# Reshaping a minibinder against a DUF3562 protein

The starting design is a helical minibinder of 93 residues, set against a DUF3562 domain-containing protein from Burkholderiaceae. All structures and outcomes here are computed predictions, and none has been measured in an assay.

Target: MAEHNAEEIVRAIASDLHMPSETVSKMFSDVWAEFSDGATITDYLPLLVARRVRENLRSNPPSRH

Starting design: NELKRLLLKRAKKLKKILRKGGLSKKEKSRIYMSFSDVIVDYIEENPDDEAAKKIAKIATRAARKLVRAIMAGKSSDSLIKIFDELENELDAN

Co-folded model of the target and the binder:
Amino acid sequence: MAEHNAEEIVRAIASDLHMPSETVSKMFSDVWAEFSDGATITDYLPLLVARRVRENLRSNPPSRH
Amino acid sequence: NELKRLLLKRAKKLKKILRKGGLSKKEKSRIYMSFSDVIVDYIEENPDDEAAKKIAKIATRAARKLVRAIMAGKSSDSLIKIFDELENELDAN
């Protein structure tokens, strides 16, 4: 269920930041694991994860050039 | 509820942008993120606001509809309709 919604979110981030979807997907999965560690997953967890991924990519963009 | 007020205000602004037309998929994705950020900002600043949890749940469903519609290539009118539905649902709660 959440995985399907995550796919669209990942594609939206990738499109906005001109990043490969695979790069965004990996980071999304890593941050998701961090946020869900020991905590009850909430309905808005995908939004929290997406915000952190966007912040990380803007602050520390992978080398493209 | 403060979150409801913030969401309704943001939805109104975003609908005005959508009505101008000519938005790319990237620009529509930014509209989604602007809306989603209202939810995240509020929750992070007000973790103990129990009344806002129901409102945040409603708004998160709308955010899911937005991103799904954008990635499916739906029109600005489809996004406006999602915001209209959100406003009606918030007014009922």

The binder presents its second and third helices. Its Asp37, Asp41 and Glu44 form salt bridges with target Arg51, and Asp37 also reaches target Arg54. Binder Ile39, Val40, Thr60 and Ala63 gather around target Leu47, while Val67 and Met71 rest on the target's first helix. Each step alters the best binder so far, called the template.

## Step 1: p.Asp37Glu and p.Ala56Lys

Q: Binder Asp37 pairs with target Arg51 and Arg54, and Ala56 grazes target Tyr44. What happens when they become glutamate and lysine?

A: The pair is predicted to be deleterious, leaving no reliable placement on the target. Either substitution could be responsible.

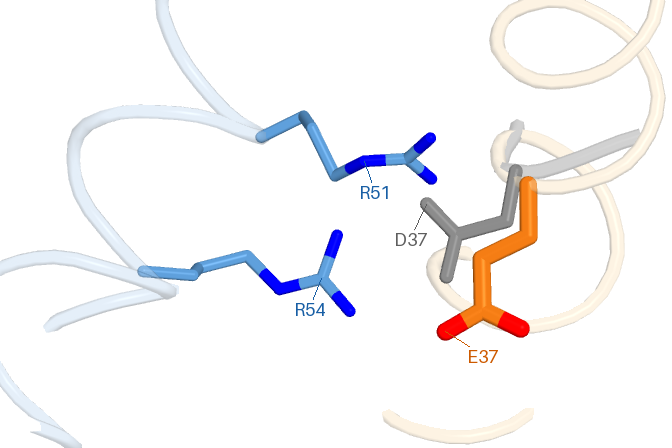
p.Asp37Glu overlaid on the earlier pose, with the old side chain gray, the new one orange, and target Arg51 and Arg54 blue. The close-ups each come from a single predicted structure, whose polar contacts are dashed; the text follows the consensus of the predictions, so the two can differ.

## Step 2: p.Met33Leu

Q: Binder Met33 lies against target Asp16 and Arg54. How does leucine fare there?

A: Leucine is predicted to be deleterious, and the binder's position becomes uncertain. Its shorter, branched side chain may fill this space less well.

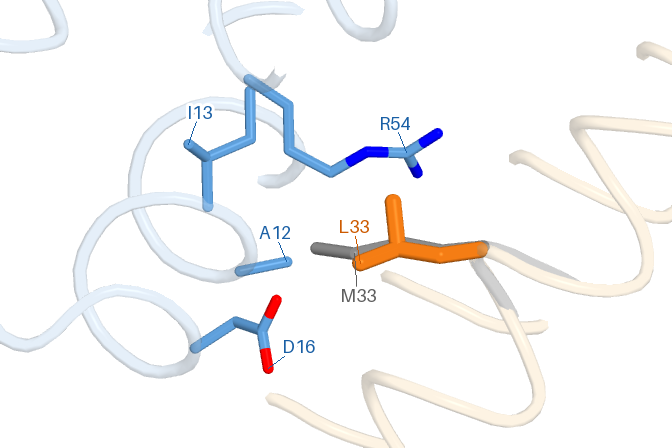
p.Met33Leu beside target Ala12, Ile13, Asp16 and Arg54.

## Step 3: p.Val67Met

Q: Binder Val67 touches target Glu8 and Ile9. What does the longer methionine do?

A: It is predicted to be neutral, so the template keeps valine. Met67 additionally reaches target Ala12, but losses elsewhere may offset this, including the salt bridge from binder Lys57 to target Asp43.

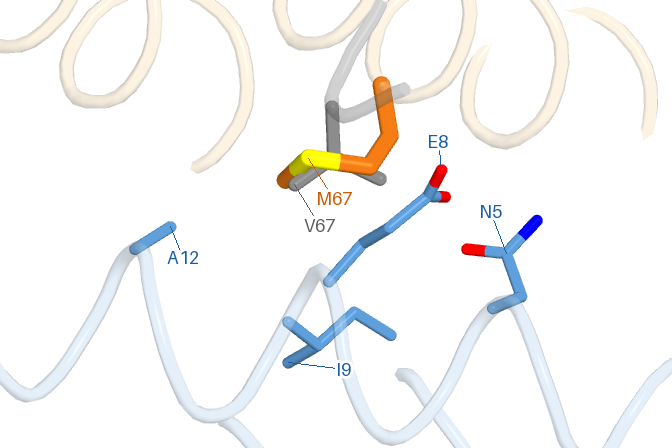
p.Val67Met with target Asn5, Glu8, Ile9 and Ala12.

## Step 4: p.Glu44Phe

Q: Binder Glu44 forms a salt bridge with target Arg51. What if phenylalanine takes its place?

A: The substitution is predicted to be deleterious, and no trustworthy complex emerges. A bulky nonpolar ring may be a poor substitute for a polar side chain here.

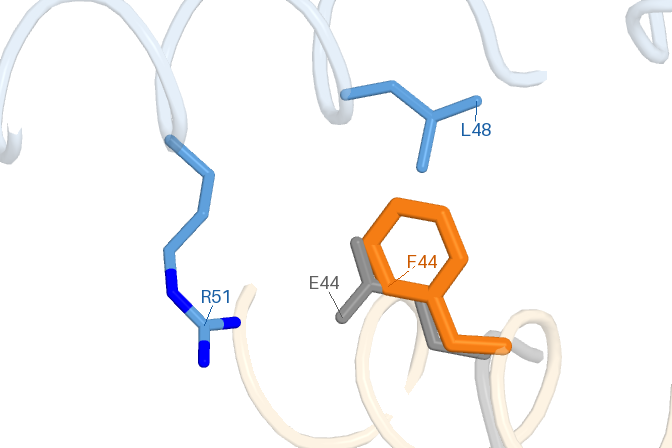
p.Glu44Phe near target Leu48 and Arg51.

## Step 5: p.Asp37Leu

Q: Binder Asp37 bridges target Arg51 and Arg54. What comes of a similarly shaped but nonpolar leucine?

A: This is predicted to be deleterious, with the docking unresolved. The likely cost is the carboxylate that balances both arginines.

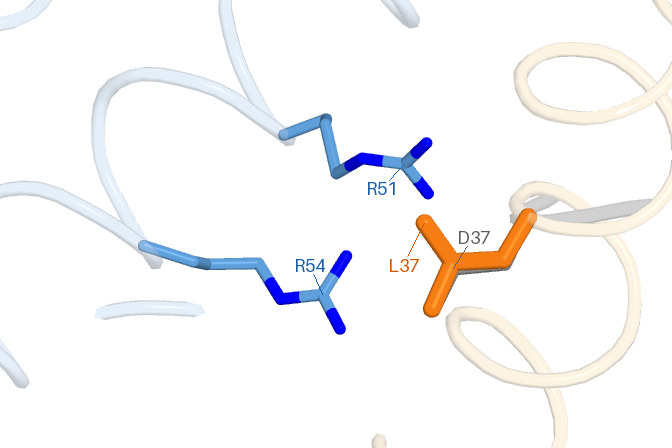
p.Asp37Leu overlaid on the earlier pose, with target Arg51 and Arg54.

## Step 6: p.Ser36Lys

Q: Binder Ser36 only brushes target Leu47. How does a lysine compare?

A: Lysine is predicted to be deleterious and yields no dependable pose. A long, positive side chain may crowd the interface or repel target Arg51.

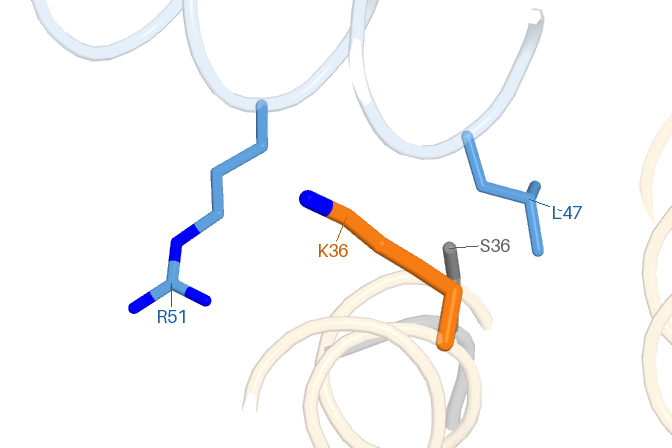
p.Ser36Lys beside target Leu47 and Arg51.

## Step 7: p.Ser29Ala

Q: Binder Ser29 makes glancing contact with target Ala12. What follows from removing its hydroxyl?

A: Alanine is predicted to be deleterious, and the binder is no longer placed with confidence. Serine's faint contact does not explain this.

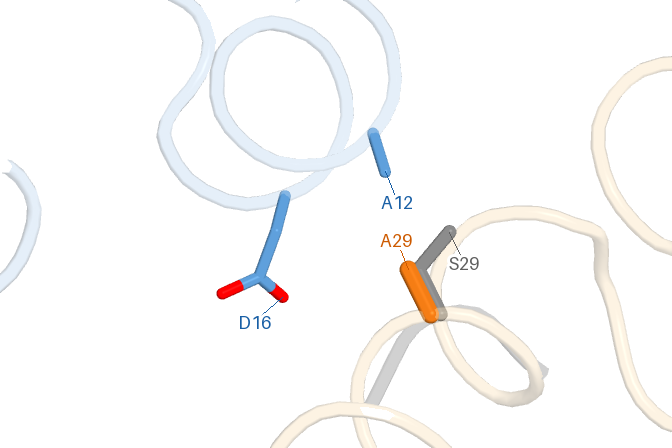
p.Ser29Ala with target Ala12 and Asp16.

## Step 8: p.Asp37Glu and p.Glu44Arg

Q: Binder Asp37 and Glu44 both pair with target Arg51, and Asp37 with target Arg54 too. What if the first lengthens and the second reverses charge?

A: Together they are predicted to be deleterious, with no settled binding mode. Arg44 may repel target Arg51, though its effect cannot be separated from that of Glu37.

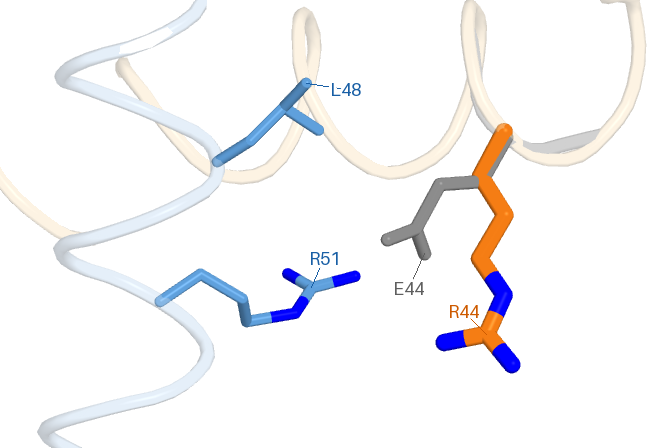
p.Glu44Arg overlaid on the earlier pose, with target Leu48 and Arg51.

## Step 9: p.Asp37Ser

Q: What happens when a small, polar serine replaces binder Asp37, the partner of target Arg51 and Arg54?

A: Serine is predicted to be deleterious, leaving the arrangement in doubt. Taken with leucine, this suggests that the charge matters and polarity alone is insufficient.

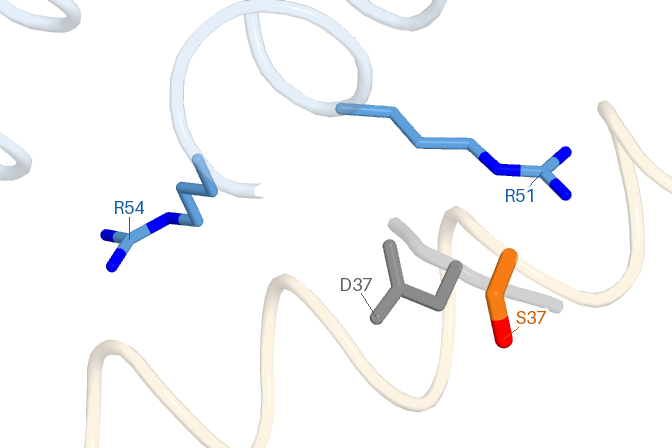
p.Asp37Ser facing target Arg51 and Arg54.

## Step 10: p.Met33Phe

Q: Binder Met33 rests on target Asp16 and Arg54. What does an aromatic ring do here?

A: It is predicted to be strongly beneficial, and Phe33 enters the template. The ring touches target Ala12, Ile13 and Arg54, plausibly filling a nonpolar patch between two target helices. Binder Ser29 also settles onto target Ala12, although Lys25 now sits near the like-charged target Arg11 and some packing elsewhere is lost.

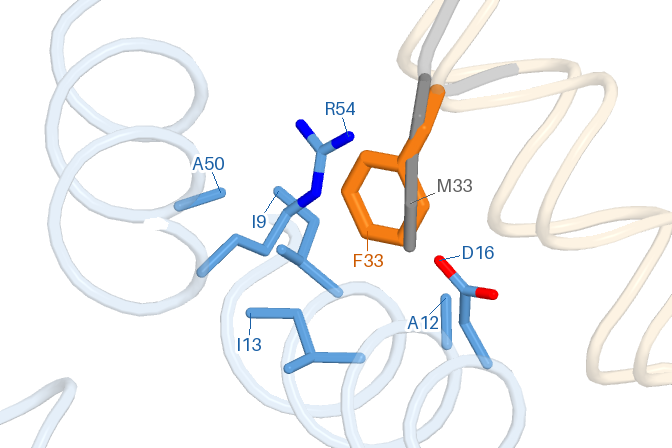
p.Met33Phe among target Ile9, Ala12, Ile13, Asp16, Ala50 and Arg54.

## Step 11: p.Asp41His

Q: Binder Asp41 makes a salt bridge to target Arg51. How does histidine do in its place?

A: Histidine is predicted to be strongly deleterious, giving no credible pose. Bulkier and mostly uncharged, it probably cannot replace the ion pair.

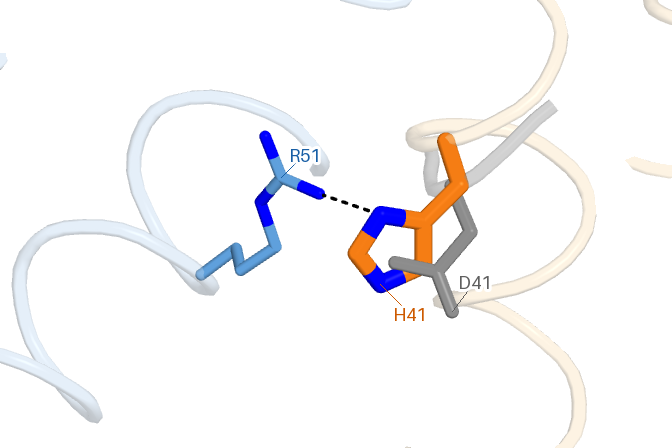
p.Asp41His next to target Arg51.

## Step 12: p.Phe33Glu and p.Ala92Asn

Q: Binder Phe33 contacts target Ala12, Ile13 and Arg54, while Ala92 has no lasting contact with the target. What do glutamate and asparagine bring?

A: The combination is predicted to be deleterious. The binder shifts, and Glu33 forms salt bridges with target Arg54 and Arg58 but lies near the negative target Asp16. That repulsion and the lost nonpolar packing may outweigh the new bridges.

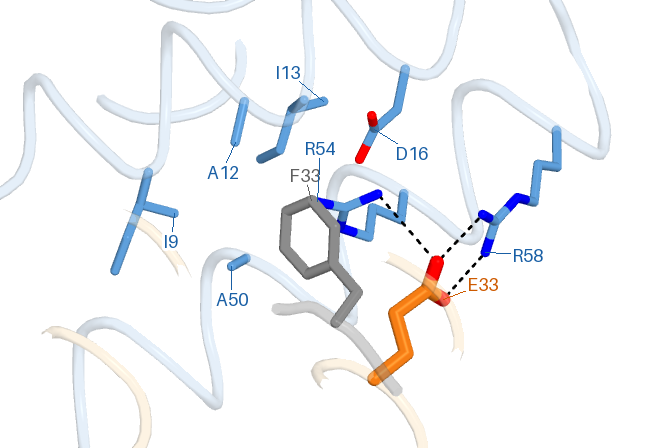
p.Phe33Glu with target Ala12, Ile13, Asp16, Arg54 and Arg58.

## Step 13: p.Lys26His and p.Phe33Tyr

Q: Binder Lys26 leans on target Asp16, and Phe33 on target Ala12, Ile13 and Arg54. What if they become histidine and tyrosine?

A: This pair is predicted to be strongly deleterious, and the complex cannot be modelled reliably. Burying tyrosine's hydroxyl could be costly, but this step does not isolate it.

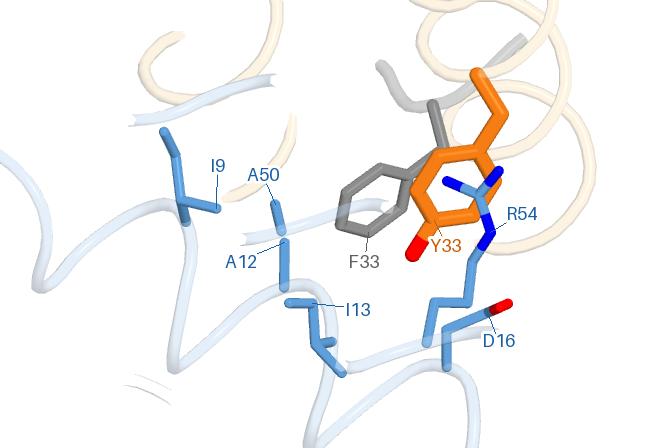
p.Phe33Tyr with target Ala12, Ile13, Asp16 and Arg54.

## Step 14: p.Arg64Phe

Q: Binder Arg64, on the third helix, lies against target Asn5. What is the effect of phenylalanine?

A: Phe64 is predicted to be beneficial and joins Phe33 in the template. It keeps target Asn5 and adds Pro46, while binder Val40 regains target Leu48. Aromatic rings often pack well on proline, which may explain the gain.

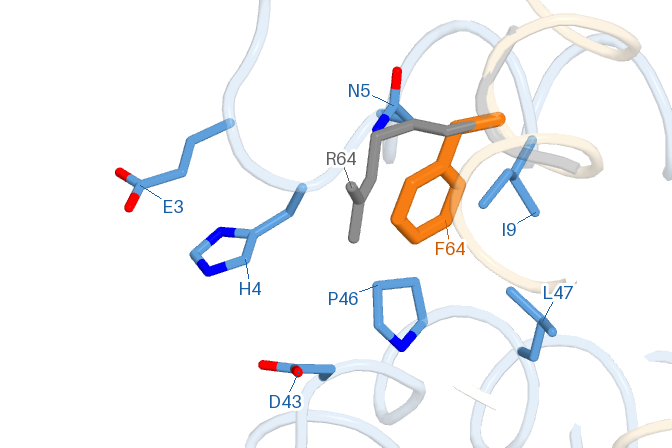
p.Arg64Phe near target Asn5, Ile9, Asp43, Pro46 and Leu47.

## Step 15: p.Phe33Glu

Q: Binder Phe33 now touches target Ala12, Ile13, Asp16 and Arg54. What does glutamate do as the only substitution?

A: Alone, it is predicted to be strongly deleterious, with no well-defined pose. This supports the idea that the site favors a nonpolar ring, despite the neighboring arginine.

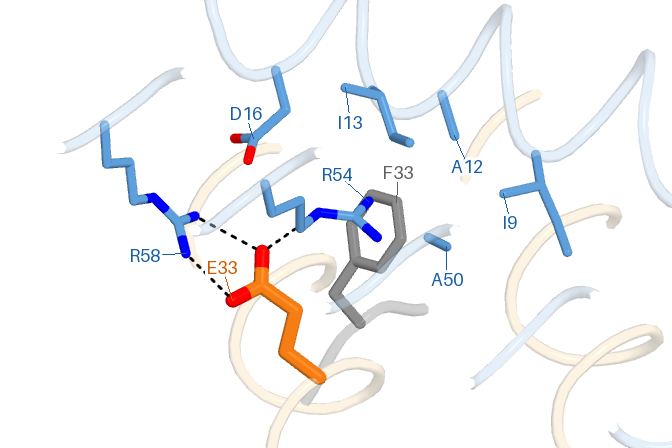
p.Phe33Glu among target Ala12, Ile13, Asp16, Arg54 and Arg58.

## Step 16: p.Lys26His and p.Glu44Gln

Q: Binder Lys26 touches target Ser15 and Asp16, with a backbone hydrogen bond to the serine, and Glu44 pairs with target Arg51. How do histidine and glutamine compare?

A: They are predicted to be neutral, and neither is carried forward. His26 hydrogen-bonds to the backbone of target Ser15 and Asp16 and reaches His18, while Gln44 just skims target Leu48 and Arg51. Either the lost salt bridge is dispensable or the new contacts may compensate.

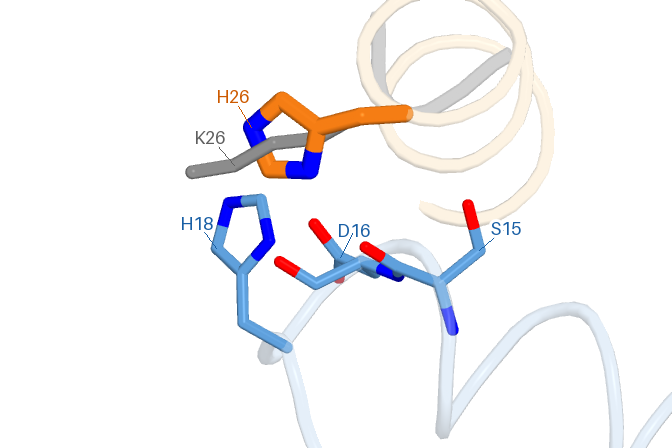
p.Lys26His beside target Ser15, Asp16 and His18.

## Step 17: p.Lys25Leu and p.Ile43Met

Q: Binder Lys25 sits close to target Arg11, and Ile43 rests on target Tyr44. What happens with leucine and methionine?

A: The pair is predicted to be beneficial, and both enter the template. Leu25 meets target Ser15, and Met43 stays on target Tyr44. That tyrosine gains packing from binder Ile39 and a hydrogen bond from binder Glu44. Relief of charge repulsion, a closer fit around the tyrosine, or both may account for the result.

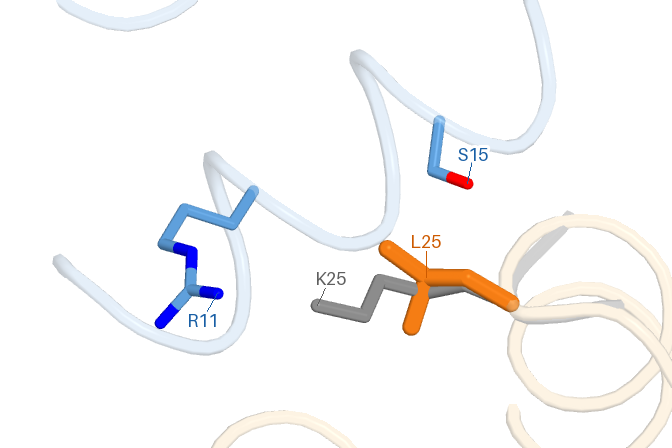
p.Lys25Leu with target Arg11 and Ser15.

## Step 18: p.Ser29Tyr and p.Arg68Thr

Q: Binder Ser29 touches target Ala12, while Arg68 hydrogen-bonds to target Asn5 and lies along Glu8. What do tyrosine and threonine change?

A: They are predicted to be deleterious, so the template stands. Tyr29 adds target Ser15, but Thr68 loses the hydrogen bond and hardly reaches target Glu8. Binder Leu25 and Lys26 also lose interactions with target Ser15. Crowding by tyrosine and threonine's short reach are both possible causes.

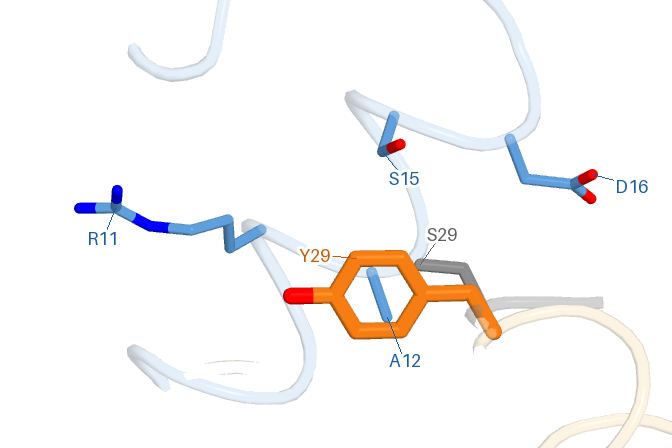
p.Ser29Tyr near target Arg11, Ala12, Ser15 and Asp16.

## The design with p.Lys25Leu, p.Met33Phe, p.Ile43Met and p.Arg64Phe

The best design overall comes from step 17. Its substitutions together are predicted to be strongly beneficial relative to the start, and its interface is modelled with confidence.

Final design: NELKRLLLKRAKKLKKILRKGGLSLKEKSRIYFSFSDVIVDYMEENPDDEAAKKIAKIATRAAFKLVRAIMAGKSSDSLIKIFDELENELDAN

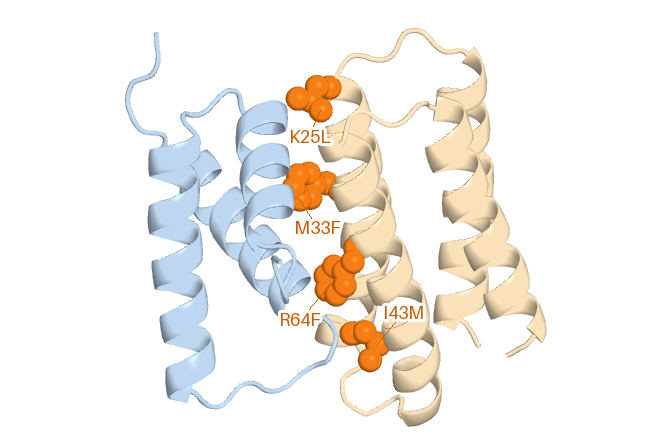
The final complex, with the target pale blue, the binder pale orange and the substituted side chains as orange spheres.

## What this target wants

The predictions favor acidic side chains facing target Arg51 and Arg54, supplied by binder Asp37 and Asp41. Leucine or serine at 37 and histidine at 41 are disfavored, while glutamate at 37 fares poorly but appears only alongside other substitutions. Binder position 44 looks more tolerant, accepting glutamine in one pairing but not phenylalanine.

Around these charges, the predictions favor nonpolar packing. Phenylalanine at binder position 33, against target Ala12 and Ile13, gives the largest predicted gain. Leucine and glutamate are best avoided there, and probably tyrosine too. Phenylalanine also suits binder position 64, beside target Pro46, and binder Leu25 and Met43 are favored as a pair. Binder Ile39, Val40, Thr60 and Ala63 cover target Leu47, though no step tests them.

Finally, the predictions favor keeping the small serines at binder positions 29 and 36, and possibly Arg68. Extra reach at binder position 67 brings no predicted gain, and new positive charge near the target's arginines is probably best avoided.